User: The target is the bacterial HicB-like antitoxin of toxin-antitoxin system domain-containing protein.

Target sequence: MTKSYTYRTIIEPDGKFFHGYVPALSGCHTFGKTIAETKRHLKDAIEVYIESLIQEKKIIPSDASFESFETVSFPYPHKVYA

Starting nanobody, numbered sequentially along the chain: QVQLQESGGGLVQSGGSLRLSCAASRNILILDFLGWYRQAPGNQRELVASITKLGTIMYVDSVKGRFTISRDIAENTVYLQMNSLNPEDTAVYYCKGISQVNRIATSYWGKGTQVTVSS

Predicted starting complex, target first:
């Protein structure tokens, strides 16, 4: 029987590399040369992280986060000709 | 709040070795990630090596086999052993820590230590 775990991940530019981490899994971090590589490394890092928790008989955190994006606008040019 | 202080930099000849230290002001295990970064003049700061809270270690390709990251939990210190140094390793080396609290990551940077490798 297979159980699936789903986590939100964050990837940020970090110099010439990208830094990836998993907010719900404290200490689950990786790096990659591209976003795609970092995503692959994050999947591997999550798998290792979860295996470690299982072996140590620890609770596996869930991630039920909701995210949304809001756009706000401000007048940018201060000088406008009619 | 975590303060990080690097030490151990200096001038060394090509082929030589240096050991950098990063001392943390608090229990180092509150940091979920610790990394060594370097910045050469005119370049962006870049990752060199990292260790996570669970002990997972990563190196960039250019230092694999030459550099070793380690930690001493009792001393609240992370080390970077740098062997077989060459002039391209010349940079200011920084220690970065990240703590995750309530899903929020906070970064802490040291002030840096200069490493100069002469030919």

Advisor: Every structure and outcome here reflects a computed view of the interface rather than a laboratory measurement.

User: I'm tempted to drop F33D/L54I/M58A. Would that mean missing a better binder?

Advisor: No, drop it; predicted binding declines. It puts an acid in place of a CDR1 aromatic ring, and in CDR2 reshapes Leu54 and shortens Met58. Neither it nor the starting design docks reliably, so contacts can't explain the decline.

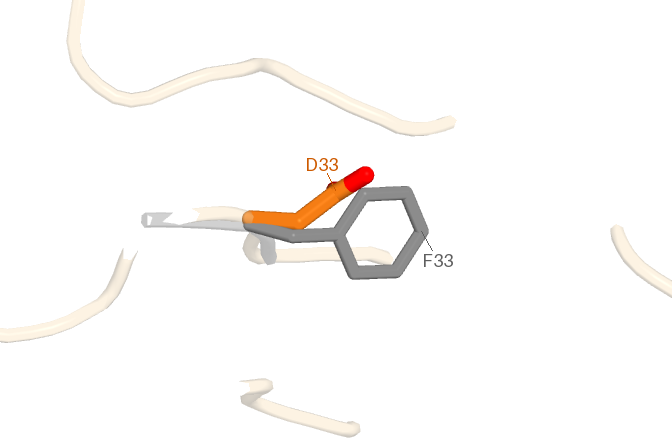
F33D, with the old binder laid onto the new pose and no target residue close enough to draw; close-ups show old side chains in gray, new ones in orange and target residues in blue. The close-ups each come from a single predicted structure, whose polar contacts are dashed; the text follows the consensus of the predictions, so the two can differ.

User: Will the target be bound less tightly after L54P/T56H?

Advisor: Yes, less tightly, by prediction. CDR2 receives a rigid proline and a bulkier histidine, but the binding position stays uncertain, leaving the cause open.

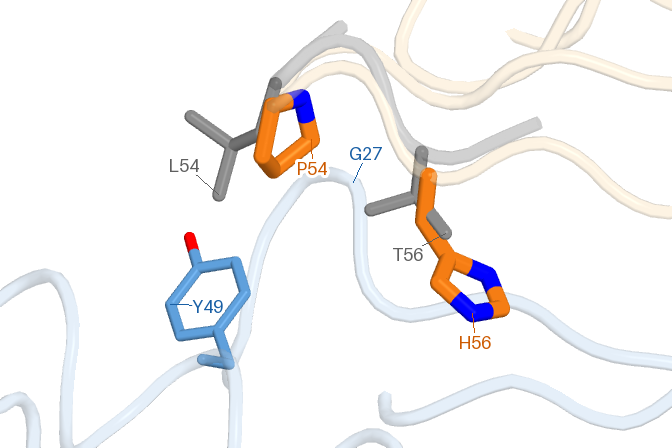
L54P/T56H with target Gly27 and Tyr49.

User: Label M58I/I98V/A105V as gain, loss, or neutral for binding.

Advisor: A predicted loss. These substitutions change the size and branching of hydrophobic side chains in CDR2 and CDR3 without producing a credible interface.

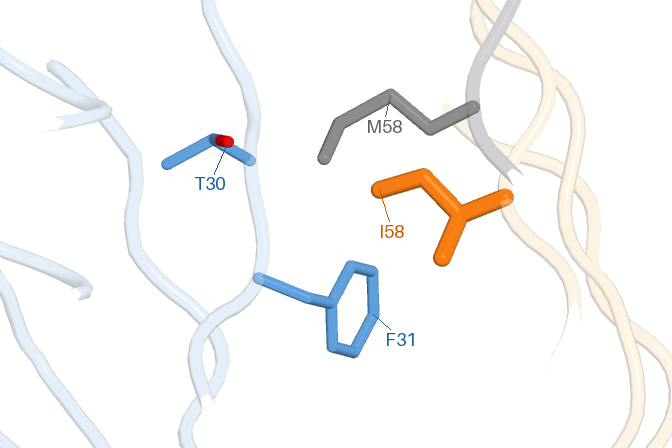
M58I with target Thr30 and Phe31.

User: Would I miss a better binder by dropping I98A/Q100E/A105L?

Advisor: No, modelled binding declines. CDR3 shifts bulk from position 98 to 105 and gains a negative charge, with no dependable contacts to interpret.

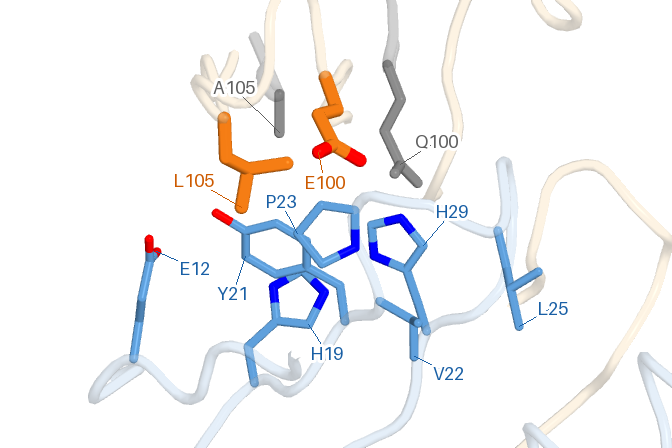
Q100E/A105L with target Glu12, His19, Tyr21, Val22, Pro23, Leu25 and His29.

User: Does L54R/I98L/R103D loosen binding?

Advisor: Yes, it is expected to. CDR2 gains a positive charge, while CDR3 has a charge reversed and an isoleucine swapped for its isomer. Docking remains unresolved, and the starting design is still the baseline.

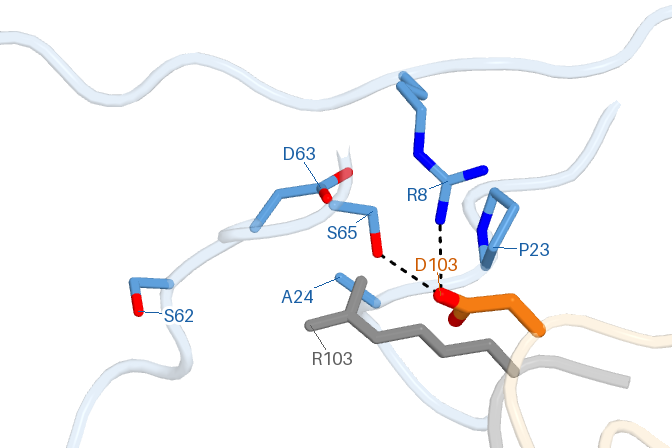
R103D with target Arg8, Pro23, Ala24, Ser62, Asp63 and Ser65.

User: Is F33N/R103G/A105P a gain, a loss, or neutral?

Advisor: A predicted gain, and it becomes the baseline. A defined interface now appears: Asn33 in CDR1 rests against target His29, Pro105 in CDR3 lies against target Tyr21, and binder Gly103 grazes target Tyr21 and Pro23. Proline rings often sit well on aromatics, and glycine may let the loop turn closer, but no substitution can be credited alone.

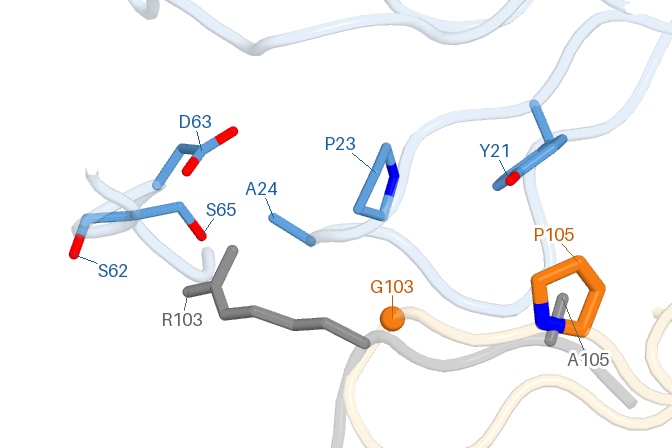
R103G/A105P with target Tyr21, Pro23, Ala24, Ser62, Asp63 and Ser65.

User: I'm inclined to discard N33E/T52R/Q100K. Would I lose an improvement?

Advisor: No, computed binding falls sharply. In the baseline, Gln100 in CDR3 hydrogen-bonds to target His29 and the backbone of target Val22 and Pro23, while binder Asn33 and, faintly, Thr52 also meet His29. The variant no longer docks reliably, perhaps because long, charged side chains crowd this patch.

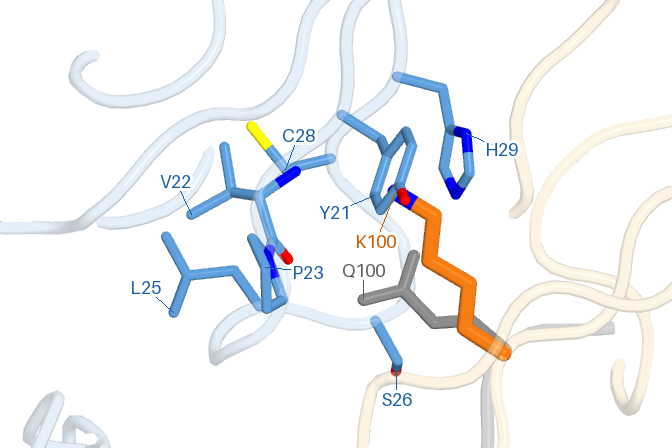
Q100K laid onto the earlier design's pose, with target Tyr21, Val22, Pro23, Leu25, Ser26, Cys28 and His29.

User: Will the target be held less tightly after D32N/S50A/I98T?

Advisor: Yes, far less tightly in the prediction, with no settled orientation. Baseline Asp32 in CDR1 hydrogen-bonds to target Ser26, Ser50 in CDR2 meets target Phe31, and binder Ile98 brushes target His19 and His29. Neutral asparagine may accept that hydrogen bond less well, though either other substitution could be responsible.

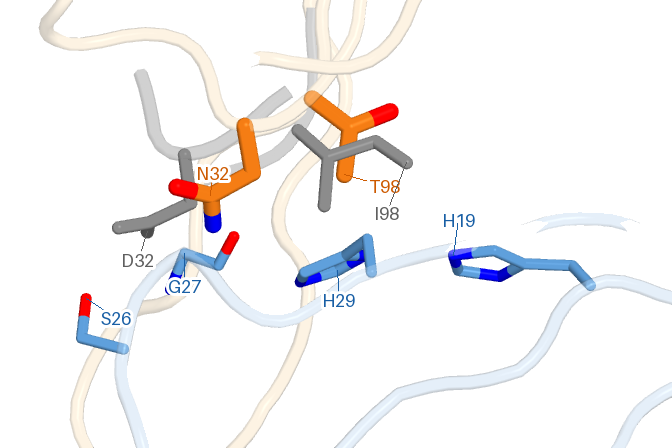
D32N/I98T with target His19, Ser26, Gly27 and His29.

User: How would you label N33M/L54Y/M58S: gain, loss, or neutral?

Advisor: A large predicted loss. Baseline Asn33 touches target His29, binder Leu54 meets target Tyr49, and binder Met58 covers target Thr30 and Phe31. The variant's placement is uncertain; methionine and tyrosine may be too bulky, or serine too short and polar.

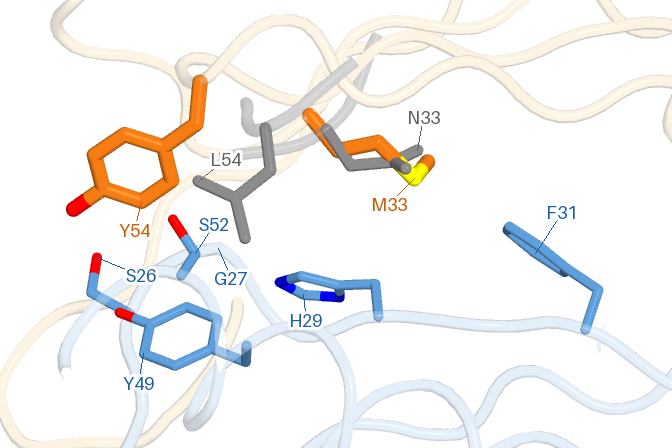
L54Y/N33M with target Ser26, Gly27, His29, Phe31, Tyr49 and Ser52.

User: If I drop N33R/M58Y/P105Y, am I missing a better binder?

Advisor: No, expected binding drops steeply. Larger side chains replace the binder residues lying against target His29, Thr30, Phe31 and Tyr21, and the defined fit disappears. These target strands may leave little room for them.

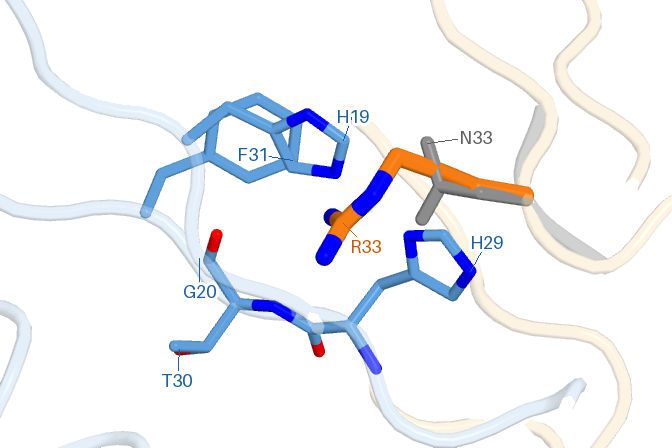
N33R laid onto the earlier design's pose, with target His19, Gly20, His29, Thr30 and Phe31.

User: Is binding weaker after S50T/G103R/P105A?

Advisor: Yes, it is predicted to be weaker. Binder position 50 gains a methyl group beside target Phe31, while 103 and 105, near target Tyr21, revert to their starting residues. Docking becomes uncertain again, which fits a role for Gly103 or Pro105, although S50T clouds that inference.

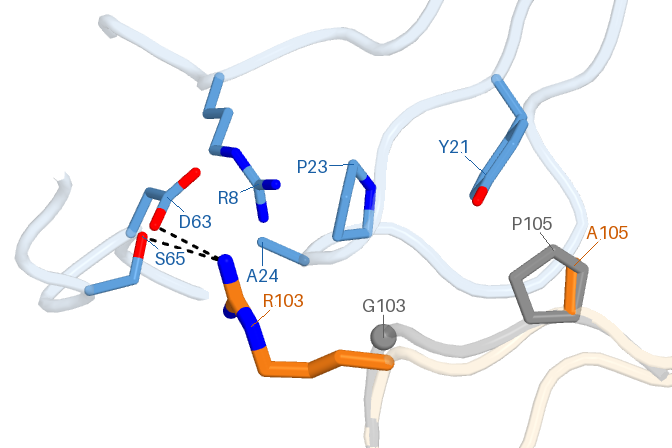
G103R/P105A with target Arg8, Tyr21, Pro23, Ala24, Asp63 and Ser65.

User: Gain, loss, or neutral for D32S/S50N/Q100K?

Advisor: A large computed loss, with no trustworthy placement. It replaces the binder's hydrogen-bonding Asp32 and Gln100 and enlarges Ser50 beside target Phe31. Serine may not reach target Ser26, and lysine cannot both donate and accept hydrogen bonds as glutamine's amide can.

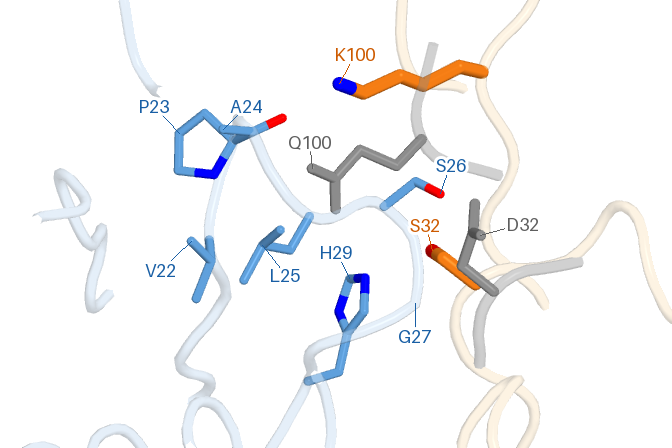
Q100K/D32S laid onto the earlier design's pose, with target Val22, Pro23, Ala24, Leu25, Ser26, Gly27 and His29.

User: Would leaving out Q100H/P105G cost me a better binder?

Advisor: No, predicted binding is far worse, and the interface is unresolved. Histidine is polar but may not match glutamine's reach to the target backbone. Glycine removes the ring lying on target Tyr21 and probably loosens CDR3.

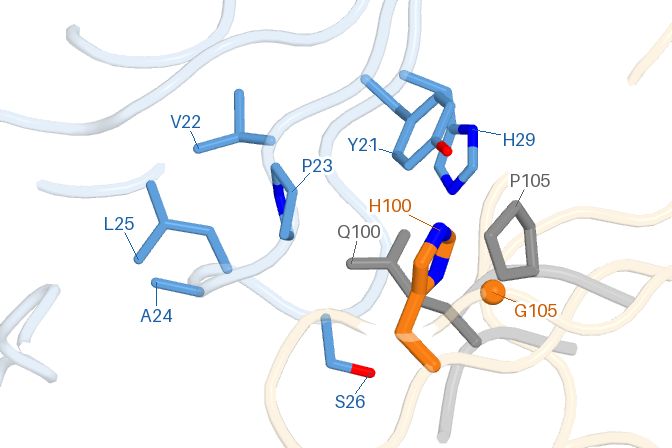
Q100H/P105G with target Tyr21, Val22, Pro23, Ala24, Leu25, Ser26 and His29.

User: Will N33Y/Q100Y/P105R bind the target less tightly?

Advisor: Yes, much less tightly as modelled, with no convincing fit. Tyrosines replace the binder's amides around target His29, and flexible arginine replaces the proline against target Tyr21. Crowding and lost hydrogen bonds are both plausible causes.

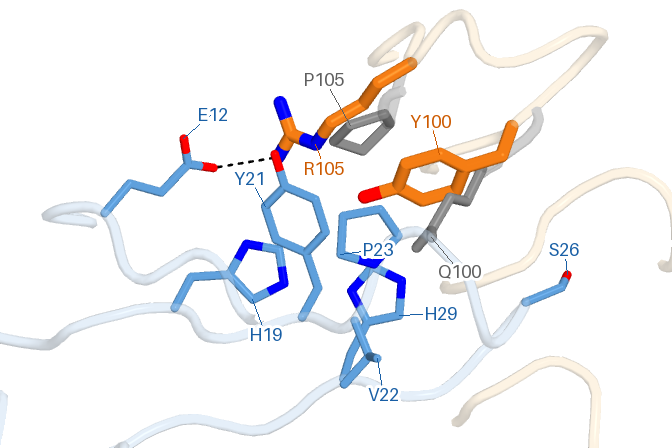
Q100Y/P105R with target Glu12, His19, Tyr21, Val22, Pro23, Ser26 and His29.

User: Label T56H/S107Y as gain, loss, or neutral.

Advisor: A large predicted gain, and both substitutions join the baseline. Neither binder Thr56 nor Ser107 contacts the target consistently. Tyr107 in CDR3 now hydrogen-bonds to target Glu12, and binder Ile98 settles against target His29, while His56 in CDR2 has no regular partner. The contacts suggest that tyrosine carries its hydroxyl to an acid beyond serine's reach, though its effect isn't isolated.

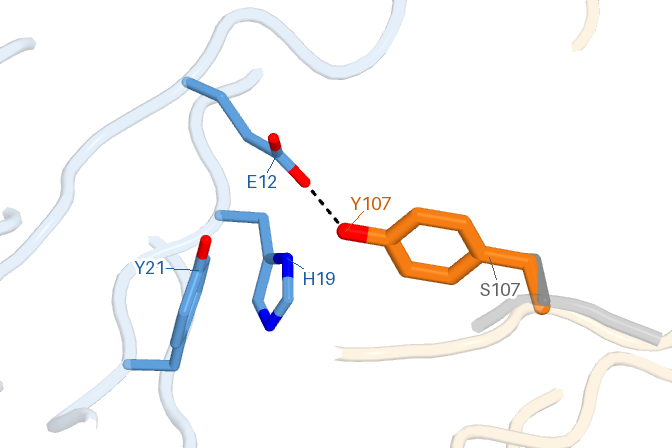
S107Y with target Glu12, His19 and Tyr21.

User: I'm tempted to drop I30S/T52S/L54P. Would I miss a better binder?

Advisor: Yes, keep it; predicted binding improves, making it the baseline. Binder Pro54 meets both Val48 and Tyr49 on the target helix, where leucine meets only Tyr49. Binder His56 gains a hydrogen bond to target Thr30 and contact with target Asp44 and Ala45, while binder Met58 lets go of Thr30. Binder position 30 still lacks a steady partner, and 52 still skims target Gly27 and His29.

Proline may help reshape CDR2. Since L54P/T56H loses ground in the starting design, any benefit from that pair seems to depend on the other substitutions.

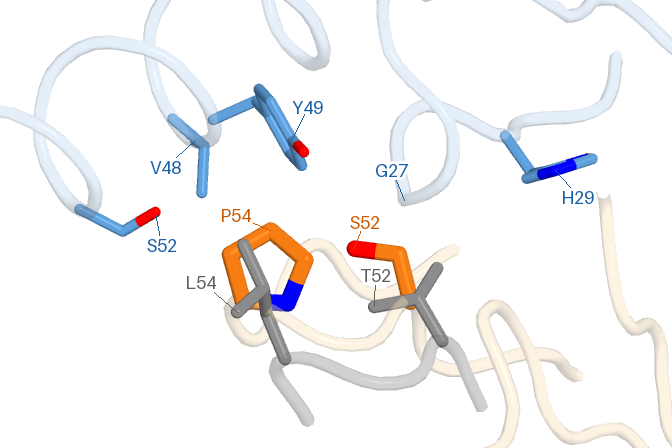
L54P/T52S with target Gly27, His29, Val48, Tyr49 and Ser52.

User: Will the target be bound less tightly after H56V/I98H/Q100L?

Advisor: Yes, far less tightly by prediction, and docking becomes unreliable. Valine and leucine cannot make the side-chain hydrogen bonds of binder His56 and Gln100, while histidine puts a polar ring where binder Ile98 meets target His29. Lost polar pairing is a likely contributor.

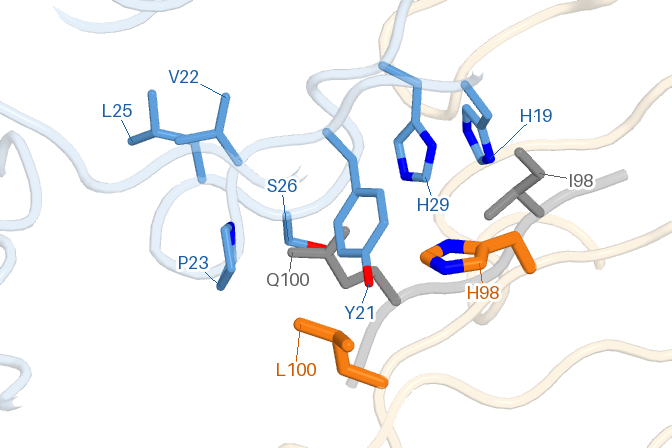
Q100L/I98H with target His19, Tyr21, Val22, Pro23, Leu25, Ser26 and His29.

User: Which design is best overall?

Advisor: The one carrying I30S/F33N/T52S/L54P/T56H/R103G/A105P/S107Y. Its predicted binding is far better than the starting design's, with moderate confidence in the interface.

Its sequence: QVQLQESGGGLVQSGGSLRLSCAASRNILSLDNLGWYRQAPGNQRELVASISKPGHIMYVDSVKGRFTISRDIAENTVYLQMNSLNPEDTAVYYCKGISQVNGIPTYYWGKGTQVTVSS

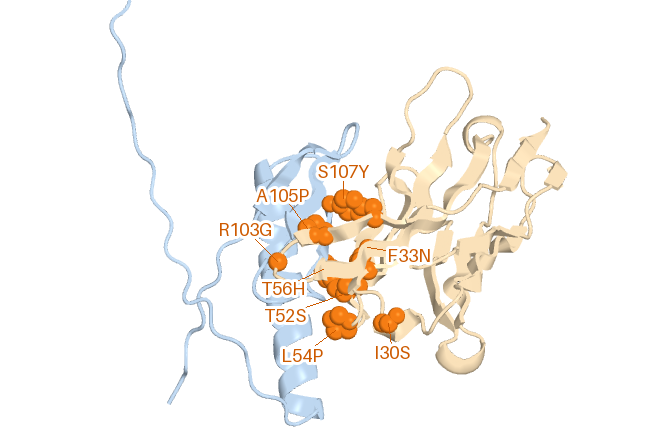
The final complex, with the target pale blue, the binder pale orange and side chains that differ from the start as orange spheres.

User: What does this target want from a binder?

Advisor: In CDR3, the predictions favor Gln100's amide for the target's loop backbone and His29, hydrophobic Ile98 against that histidine, and Pro105's ring on target Tyr21, alongside a small Gly103. Binder Tyr107 reaches target Glu12 and lies against target His19. In CDR1, they favor compact polar residues: Asp32 for target Ser26 and Asn33 for target His29.

In CDR2, they favor small Ser50 beside target Phe31, Pro54 on the target helix, His56 bonding to target Thr30, and flexible, hydrophobic Met58 against target Phe31 and His41. The framework also contributes, though no variant tests it: Tyr37 hydrogen-bonds to target Asp14, binder Leu47 and Val60 cover target Phe17, and binder Asp61 forms a salt bridge with target Lys33.

The predictions disfavor replacing binder Gln100, Asp32, Ser50, Met58 or Pro105, or putting long or bulky side chains at 33. Every variant combines substitutions, so these preferences are inferences from groups of changes.